Biochemist: A tryptophan sits among the greasy side chains of this site on TsaE, the tRNA threonylcarbamoyladenosine biosynthesis protein from Actinomycetota.

The target sequence is: MGAGNTVVSTTAQQTEDLAADLALDLKPGDVVHVCGEVGAGKTTFVRGACAALGVDGPVTSPSYTICNRYVGKDVLISHLDCQRLEGASGEESGIFDDEVAADRITFIEWPQSSVESVGMIALVPAAVRIELSHRSPDTRLIKILRGNGPR

Our 73-residue minibinder starts as: GREVFVKVKRLKPGRWSFDVAVRYPDGTIELIPPGVVEVDAGASEEVQEERALRVTMMLFSLYDRLRRLAAQQ

Modelled complex:
Amino acid sequence: MGAGNTVVSTTAQQTEDLAADLALDLKPGDVVHVCGEVGAGKTTFVRGACAALGVDGPVTSPSYTICNRYVGKDVLISHLDCQRLEGASGEESGIFDDEVAADRITFIEWPQSSVESVGMIALVPAAVRIELSHRSPDTRLIKILRGNGPR
Amino acid sequence: GREVFVKVKRLKPGRWSFDVAVRYPDGTIELIPPGVVEVDAGASEEVQEERALRVTMMLFSLYDRLRRLAAQQ
């Protein structure tokens, strides 16, 4: 896939299959941003990617616990959800150091409102940025932006 | 070493702008791109401000970690 591709998905399985294909290119240290509204398929995308990486357990939204961890076949995975930062307990310095690290692949779900409101994320290089939106009640647009390295 | 400064300003109930600046030991100041956070509009303005500051600090911590990881690679 080239930079800036857009794919139409009409089922959860199609979304998972796309994520699985993308996951084959991921390696420890990679960060994948998964952006979209509630119900747009963010966690479905993460589930498909995790299954391809060898995760056998359930992959669910970490909305109340901001982070879930999974063990894939040969890789550690962190799964963050930035939807409810208002409700998070007090922050300590370095809270993300273990979850965003070179020894694992990190998926970060962003609600659309935070992505539109937080310019900081646009400046950070990532291996992949995924934007999911509703095209219709039963179809999704999935825009795939591959990273082009540190800059 | 470095110091992080955070300011928030209410745009409307529940919607706050933020500005973050980082001052480095050599005196250099980095201005982080500004943004907006949302908090429960039903809370008092004082509570909304406290929450907006907390959310902003968490977002900055994540952003800062992301850019440090990218620089190491």
């Amino acid at each position: 896939m080239g930079a800036g591709n857009t794919v139409v998905s009409t089922t959860a399985q199609q979304t998972e299959d796309l994520a699985a294909d993308l996951a084959l290119d991921l390696k420890p240290g990679d960060v994948v941003h998964v952006c979209g509204e509630v119900g747009a398929g963010k966690t479905t995308f993460v589930r498909g990617a995790c299954a391809a990486l060898g995760v056998d357990g359930p992959v669910t939204s970490p909305s109340y616990t901001i982070c879930n961890r999974y063990v894939g076949k040969d890789v550690l995975i962190s799964h963050l959800d930035c939807q409810r930062l208002e409700g998070a307990s007090g922050e300590e310095s370095g809270i993300f150091d273990d979850e965003v690290a070179a020894d694992r692949i990190t998926f970060i779900e962003w609600p659309q409102s935070s992505v539109e409101s937080v310019g900081m994320i646009a400046l950070v290089p990532a291996a992949v940025r995924i934007e999911l939106s509703h095209r219709s009640p039963d179809t999704r647009l999935i825009k795939i932006l591959r990273g082009n390295g540190p800059r | 070493g470095r110091e992080v400064f955070v300011k928030v300003k209410r745009l409307k109930p529940g919607r706050w702008s933020f500005d973050v600046a980082v001052r480095y030991p050599d005196g250099t100041i980095e201005l982080i791109p500004p943004g907006v956070v949302e908090v429960d509009a039903g809370a008092s303005e004082e509570v909304q401000e406290e929450r907006a500051l907390r959310v902003t600090m968490m977002l900055f911590s994540l952003y800062d970690r992301l850019r440090r990881l990218a620089a190491q690679q």

How does it sit?

Structural biologist: The binder lays its helix across the target's Trp110, Leu85 and Phe96, with acidic Glu86 and Asp97 nearby. All the structures and binding effects we discuss come from computer prediction, not bench experiments. Swaps are always in the binder, and each candidate is compared with the running best.

Biochemist: Take P34L. Pro34, in a loop, only grazes target Gly119.

Structural biologist: It is predicted to be harmless, but no improvement, so proline stays. Leucine finds no lasting partner, probably being too peripheral.

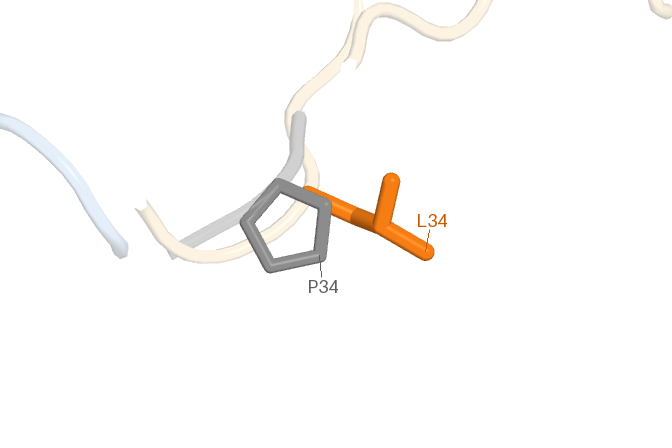
P34L, with no target residue near enough to draw; close-ups show old side chains gray, new ones orange and target residues blue. In every panel, a dashed line is a polar contact in that particular model; the discussion ignores those that don't recur across predictions.

Biochemist: And L59A? Leu59, on the helix, rests against the target's Leu85, Trp110 and Val118.

Structural biologist: That brings a large predicted loss, with no reliable placement of the binder. Alanine presumably leaves a hole where leucine filled a hydrophobic hollow.

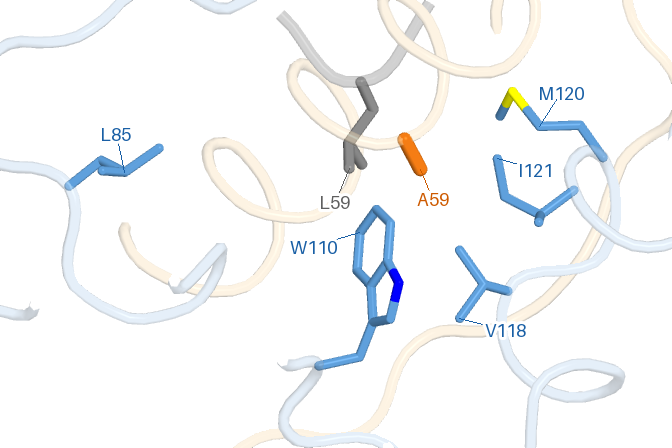
L59A with target Leu85, Trp110, Val118, Met120 and Ile121.

Biochemist: What about R65A? Arg65 lies against target Phe96, Asp97 and Val100, hydrogen-bonding to the backbones of the latter two.

Structural biologist: Computed binding goes up sharply, making this the running best. Alanine keeps Phe96 and Val100, and binder Leu66 now reaches target Ile121. A small side chain may let the helix settle closer, outweighing the lost hydrogen bonds.

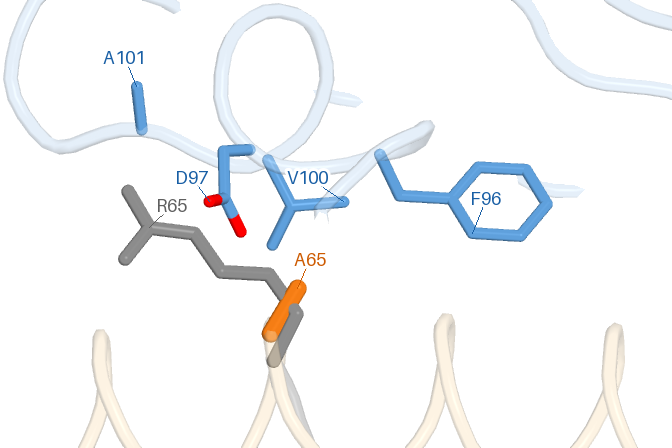
R65A with target Phe96, Asp97, Val100 and Ala101.

Biochemist: Then L66F, where leucine meets the target's Val31, Val100, Ile121 and Val124?

Structural biologist: It is expected to hurt badly, and no dependable complex emerges. Phenylalanine is hydrophobic too, but its rigid ring probably cannot fit among those branched side chains.

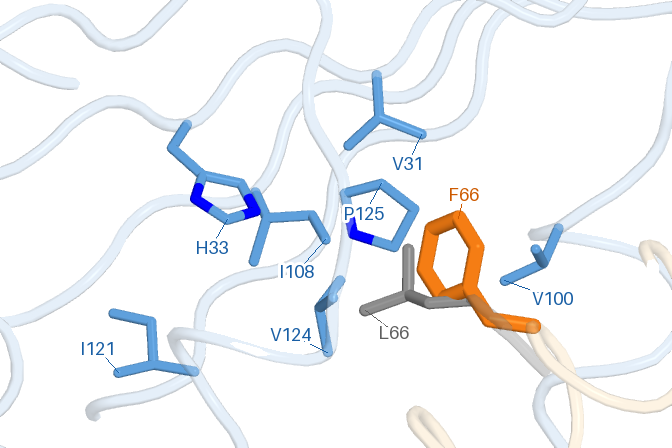
L66F with target Val31, His33, Val100, Ile121 and Val124.

Biochemist: How about V55E+Q73T? Val55 touches target Leu85 and Glu86, while terminal Gln73 hydrogen-bonds to target Gly29's backbone.

Structural biologist: The pair gives a large predicted loss. Neither new residue holds a contact, and binder Val39 and Asp40 let go of Glu86. Glutamate beside Glu86 could be repelled, though the two effects can't be separated.

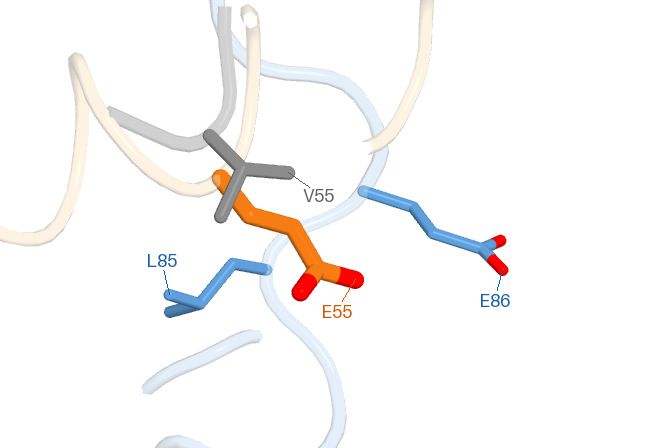
V55E with target Leu85 and Glu86.

Biochemist: Consider R68E+L69W. Arg68 forms a salt bridge with target Asp97; Leu69 covers target Val100, Ala101 and Ala102.

Structural biologist: Computed binding goes down steeply, and the binder's position becomes uncertain. The charge reversal may repel Asp97, tryptophan may be too bulky, or both.

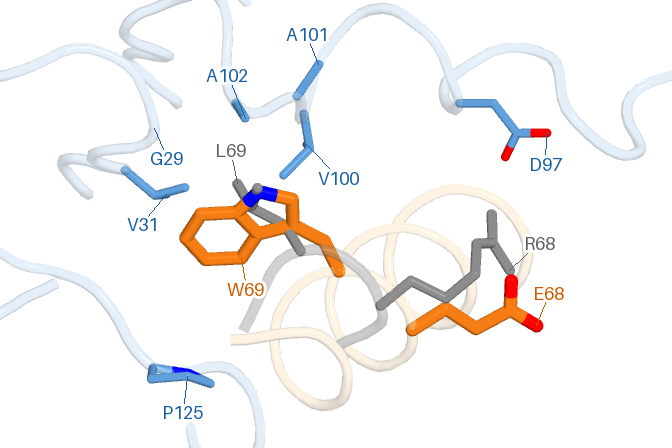
R68E+L69W with target Asp97, Val100, Ala101 and Ala102.

Biochemist: What does R51V do? Arg51, early in the helix, leans on target Glu86 and pairs with its charge.

Structural biologist: It is predicted to be very harmful. Valine still touches Glu86 but cannot form the salt bridge, which likely matters. Binder Phe60 also loses target Met120.

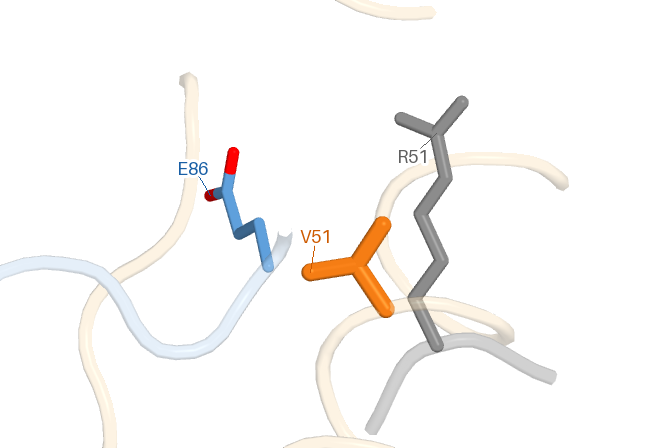
R51V with target Glu86.

Biochemist: And S61A, where serine sits against target Phe96?

Structural biologist: That is expected to hurt. Alanine keeps Phe96, while binder Phe60 and Leu66 lose target Met120 and Ile121. The helix may shift, but the local contacts don't explain why.

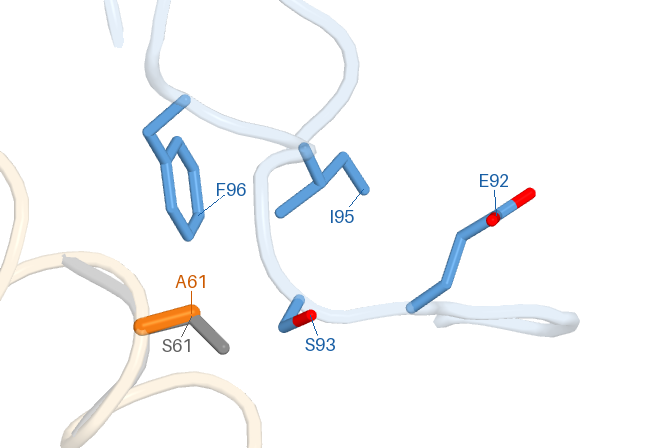
S61A with target Glu92, Ser93, Ile95 and Phe96.

Biochemist: What of I32L? This loop isoleucine touches target Met120.

Structural biologist: It yields a predicted gain and joins R65A in the running best. Leucine keeps Met120, binder Pro33 adds target Gly119 and Met120, and binder Arg54 reaches target Glu92. Moving the branch point outward may help the loop nestle in.

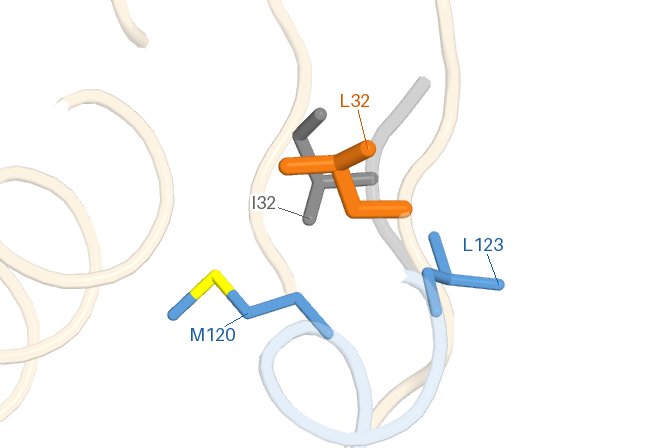
I32L with target Met120 and Leu123.

Biochemist: Back at Arg51 and its salt bridge to target Glu86, what about R51S?

Structural biologist: Computed binding goes down. Serine hardly reaches Glu86, and binder Val39 loses it too. Both a polar and a nonpolar replacement fall short, suggesting that arginine's length and charge count.

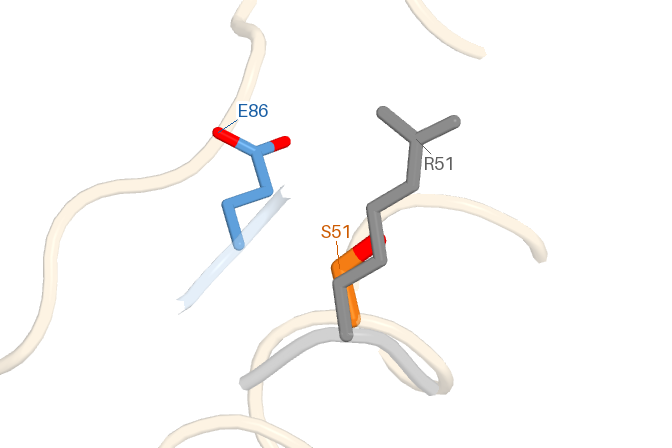
R51S with target Glu86.

Biochemist: Take P33K. Pro33 lies on the target's Gly119, Met120 and Leu123.

Structural biologist: Predicted binding holds level, and proline remains. Lysine keeps Gly119 and Leu123, gaining a salt bridge with target Glu116 and a backbone hydrogen bond with Met120. Exposed polar contacts often add little, perhaps here too, because water competes for them.

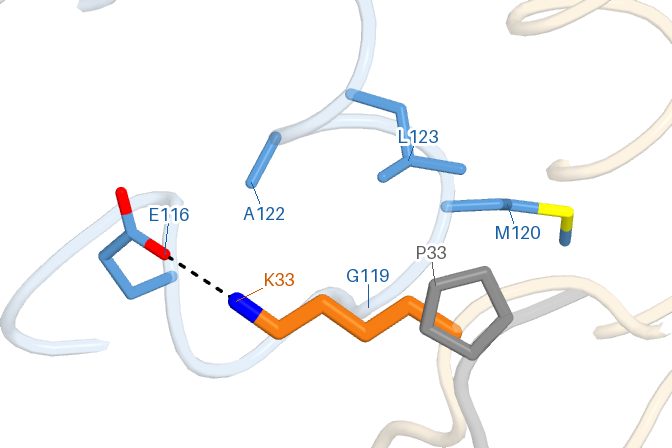
P33K with target Glu116, Gly119, Met120 and Leu123.

Biochemist: And P34I, at the proline that just brushes target Gly119?

Structural biologist: This one is a predicted loss. Isoleucine only skims target Glu116, while binder Leu59, Phe60 and Leu62 each lose a hydrophobic partner. Since leucine is tolerated here, branching next to the backbone may disturb the loop.

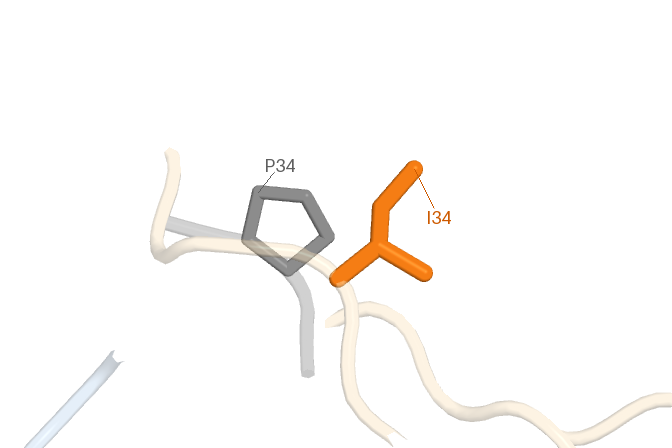
P34I, with no target residue near enough to draw.

Biochemist: How does L66M fare? Leu66 still sits among target Val31, Val100, Ile121 and Val124.

Structural biologist: It is predicted to be harmless, without displacing the running best. Methionine keeps Ile121 and Val124 and trades the other two for target His33. Its flexible chain presumably adapts where phenylalanine cannot.

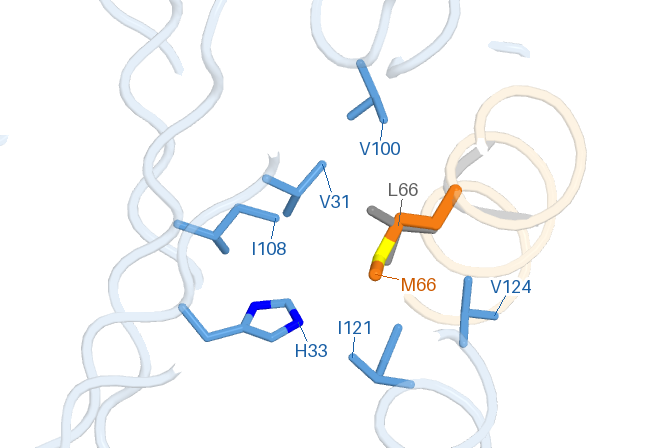
L66M with target Val31, His33, Val100, Ile121 and Val124.

Biochemist: Consider V39G+L59E. Loop residue Val39 touches target Glu86, and Leu59 meets target Leu85, Trp110 and Val118.

Structural biologist: Together they are expected to hurt. Glycine holds no contact, and glutamate merely grazes the hydrophobic patch, missing Trp110. Burying a charge there is probably costly, though glycine could also loosen the loop.

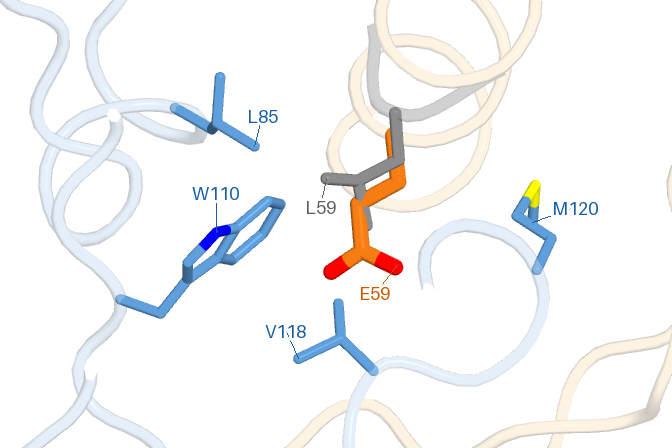
L59E with target Leu85, Trp110, Val118 and Met120.

Biochemist: What about Y63A+A65M? Tyr63 spans target Met120, Leu123 and Val124; Ala65 touches target Phe96 and Val100.

Structural biologist: Computed binding goes down. Alanine at 63 retains only Met120. Methionine adds target Asp97, but binder Arg68 loses its salt bridge there, and Ser61 loses its hydrogen bond to target Glu92's backbone. Lost aromatic cover or renewed crowding at 65 could be responsible.

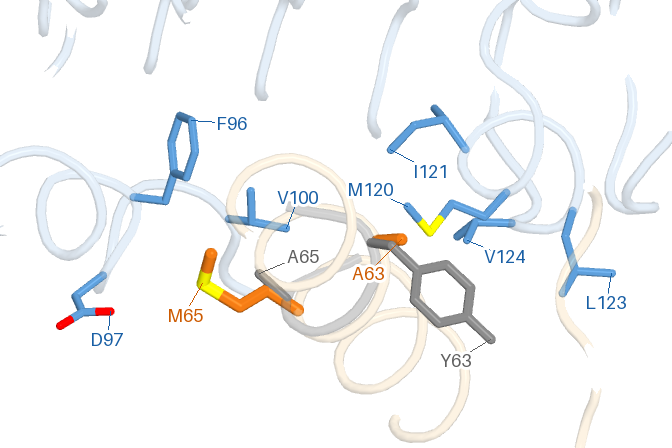
Y63A+A65M with target Phe96, Asp97, Val100, Met120, Leu123 and Val124.

Biochemist: And R54Y? Arg54 forms a salt bridge with target Glu92 and hydrogen-bonds to target Ala88's backbone.

Structural biologist: The swap is predicted to be harmful. Tyrosine hydrogen-bonds to the backbones of target Ala88 and Gly90, but that apparently doesn't replace the charge pairing with Glu92.

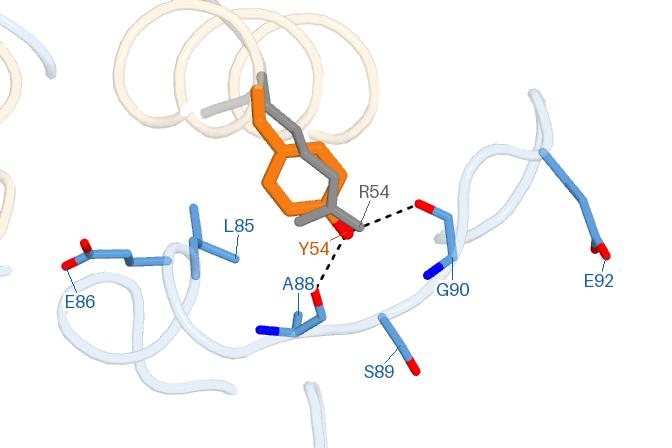
R54Y with target Glu86, Ala88, Gly90 and Glu92.

Biochemist: What happens with R67K? Arg67 scarcely reaches target Val124.

Structural biologist: Computed binding is essentially unchanged, so arginine stays. Lysine makes the same glancing contact with the same charge, so the target probably notices little difference.

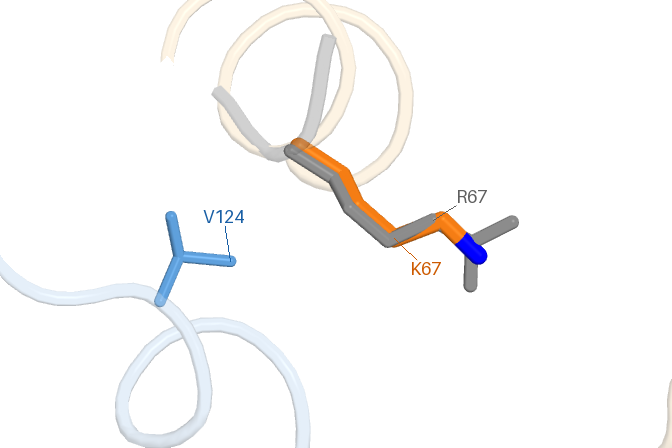
R67K with target Val124.

Biochemist: Take V36E+V55Y. Val36, in a strand, shares a backbone hydrogen bond with target Ser117; Val55 touches target Leu85 and Glu86.

Structural biologist: The pair is expected to help, and both enter the running best. Glu36 has no stable partner, while Tyr55 rests on Leu85. Binder Val39 and Asp40 release Glu86, but Leu59 adds target Met120 and Ile121. The ring may reseat the helix, though neither swap can be credited alone.

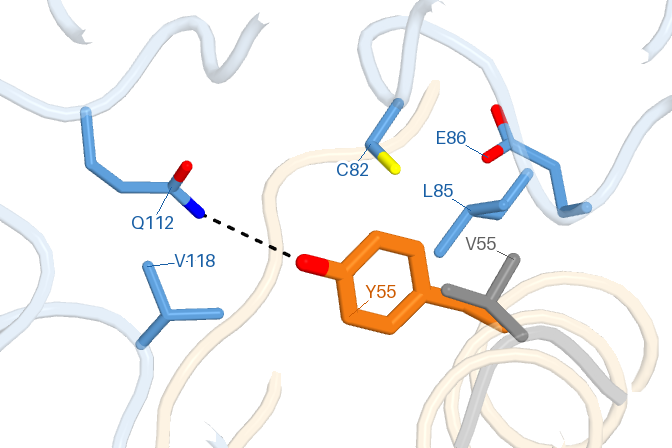
V55Y with target Cys82, Leu85, Glu86, Gln112 and Val118.

Biochemist: How about F60Q+L66M? Phe60 lies on target Met120, and Leu66 among target Val31, Val100, Ile121 and Val124.

Structural biologist: There is a large predicted loss. Glutamine barely meets Met120, methionine trades Val100 for target His33, and binder Leu59 loses target Leu85. L66M alone looks neutral in an earlier design, so losing the phenylalanine ring is the likelier cause, although the background differs.

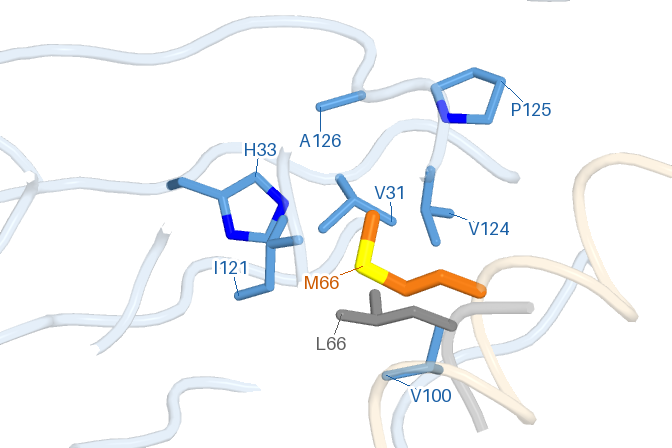
L66M with target Val31, His33, Val100, Ile121 and Val124.

Biochemist: Which design comes out best overall?

Structural biologist: The one carrying I32L+V36E+V55Y+R65A, with a confidently modelled interface and a large predicted gain over the start.

Its sequence is: GREVFVKVKRLKPGRWSFDVAVRYPDGTIELLPPGEVEVDAGASEEVQEERALRYTMMLFSLYDALRRLAAQQ

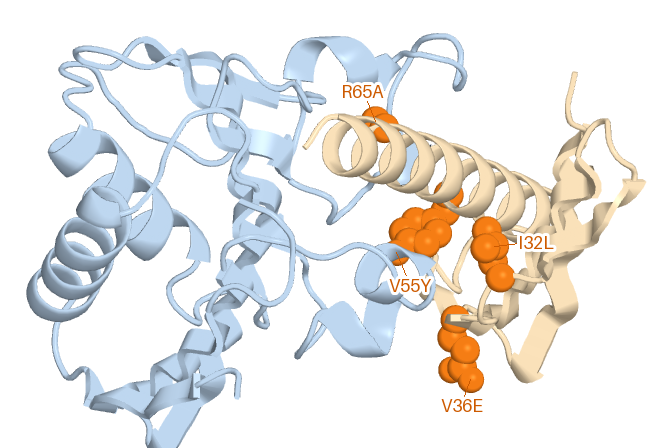
The final complex, with the target pale blue, the binder pale orange and side chains that differ from the start as orange spheres.

Biochemist: So what does this target want from a binder?

Structural biologist: The predictions favor a helix with a well-fitted hydrophobic face. Binder Leu59 and Leu62 cover target Trp110, with Met58 on neighboring Leu85 and Phe96. Position 66 suits leucine or flexible methionine, and 65 suits small alanine, with serine kept at 61. Around target Met120, they favor leucine at 32 and, judging from paired swaps, aromatic rings at 60 and 63. Tyrosine at 55 fits against Leu85, at least alongside Glu36.

At the acidic rim, they favor binder arginines at 51 and 54, by target Glu86 and Glu92, and probably at 68, by Asp97. They argue against shrinking Leu59, putting a rigid ring at 66 or isoleucine at 34, and, less certainly, against long side chains at 65 or glutamate at 55, 59 or 68.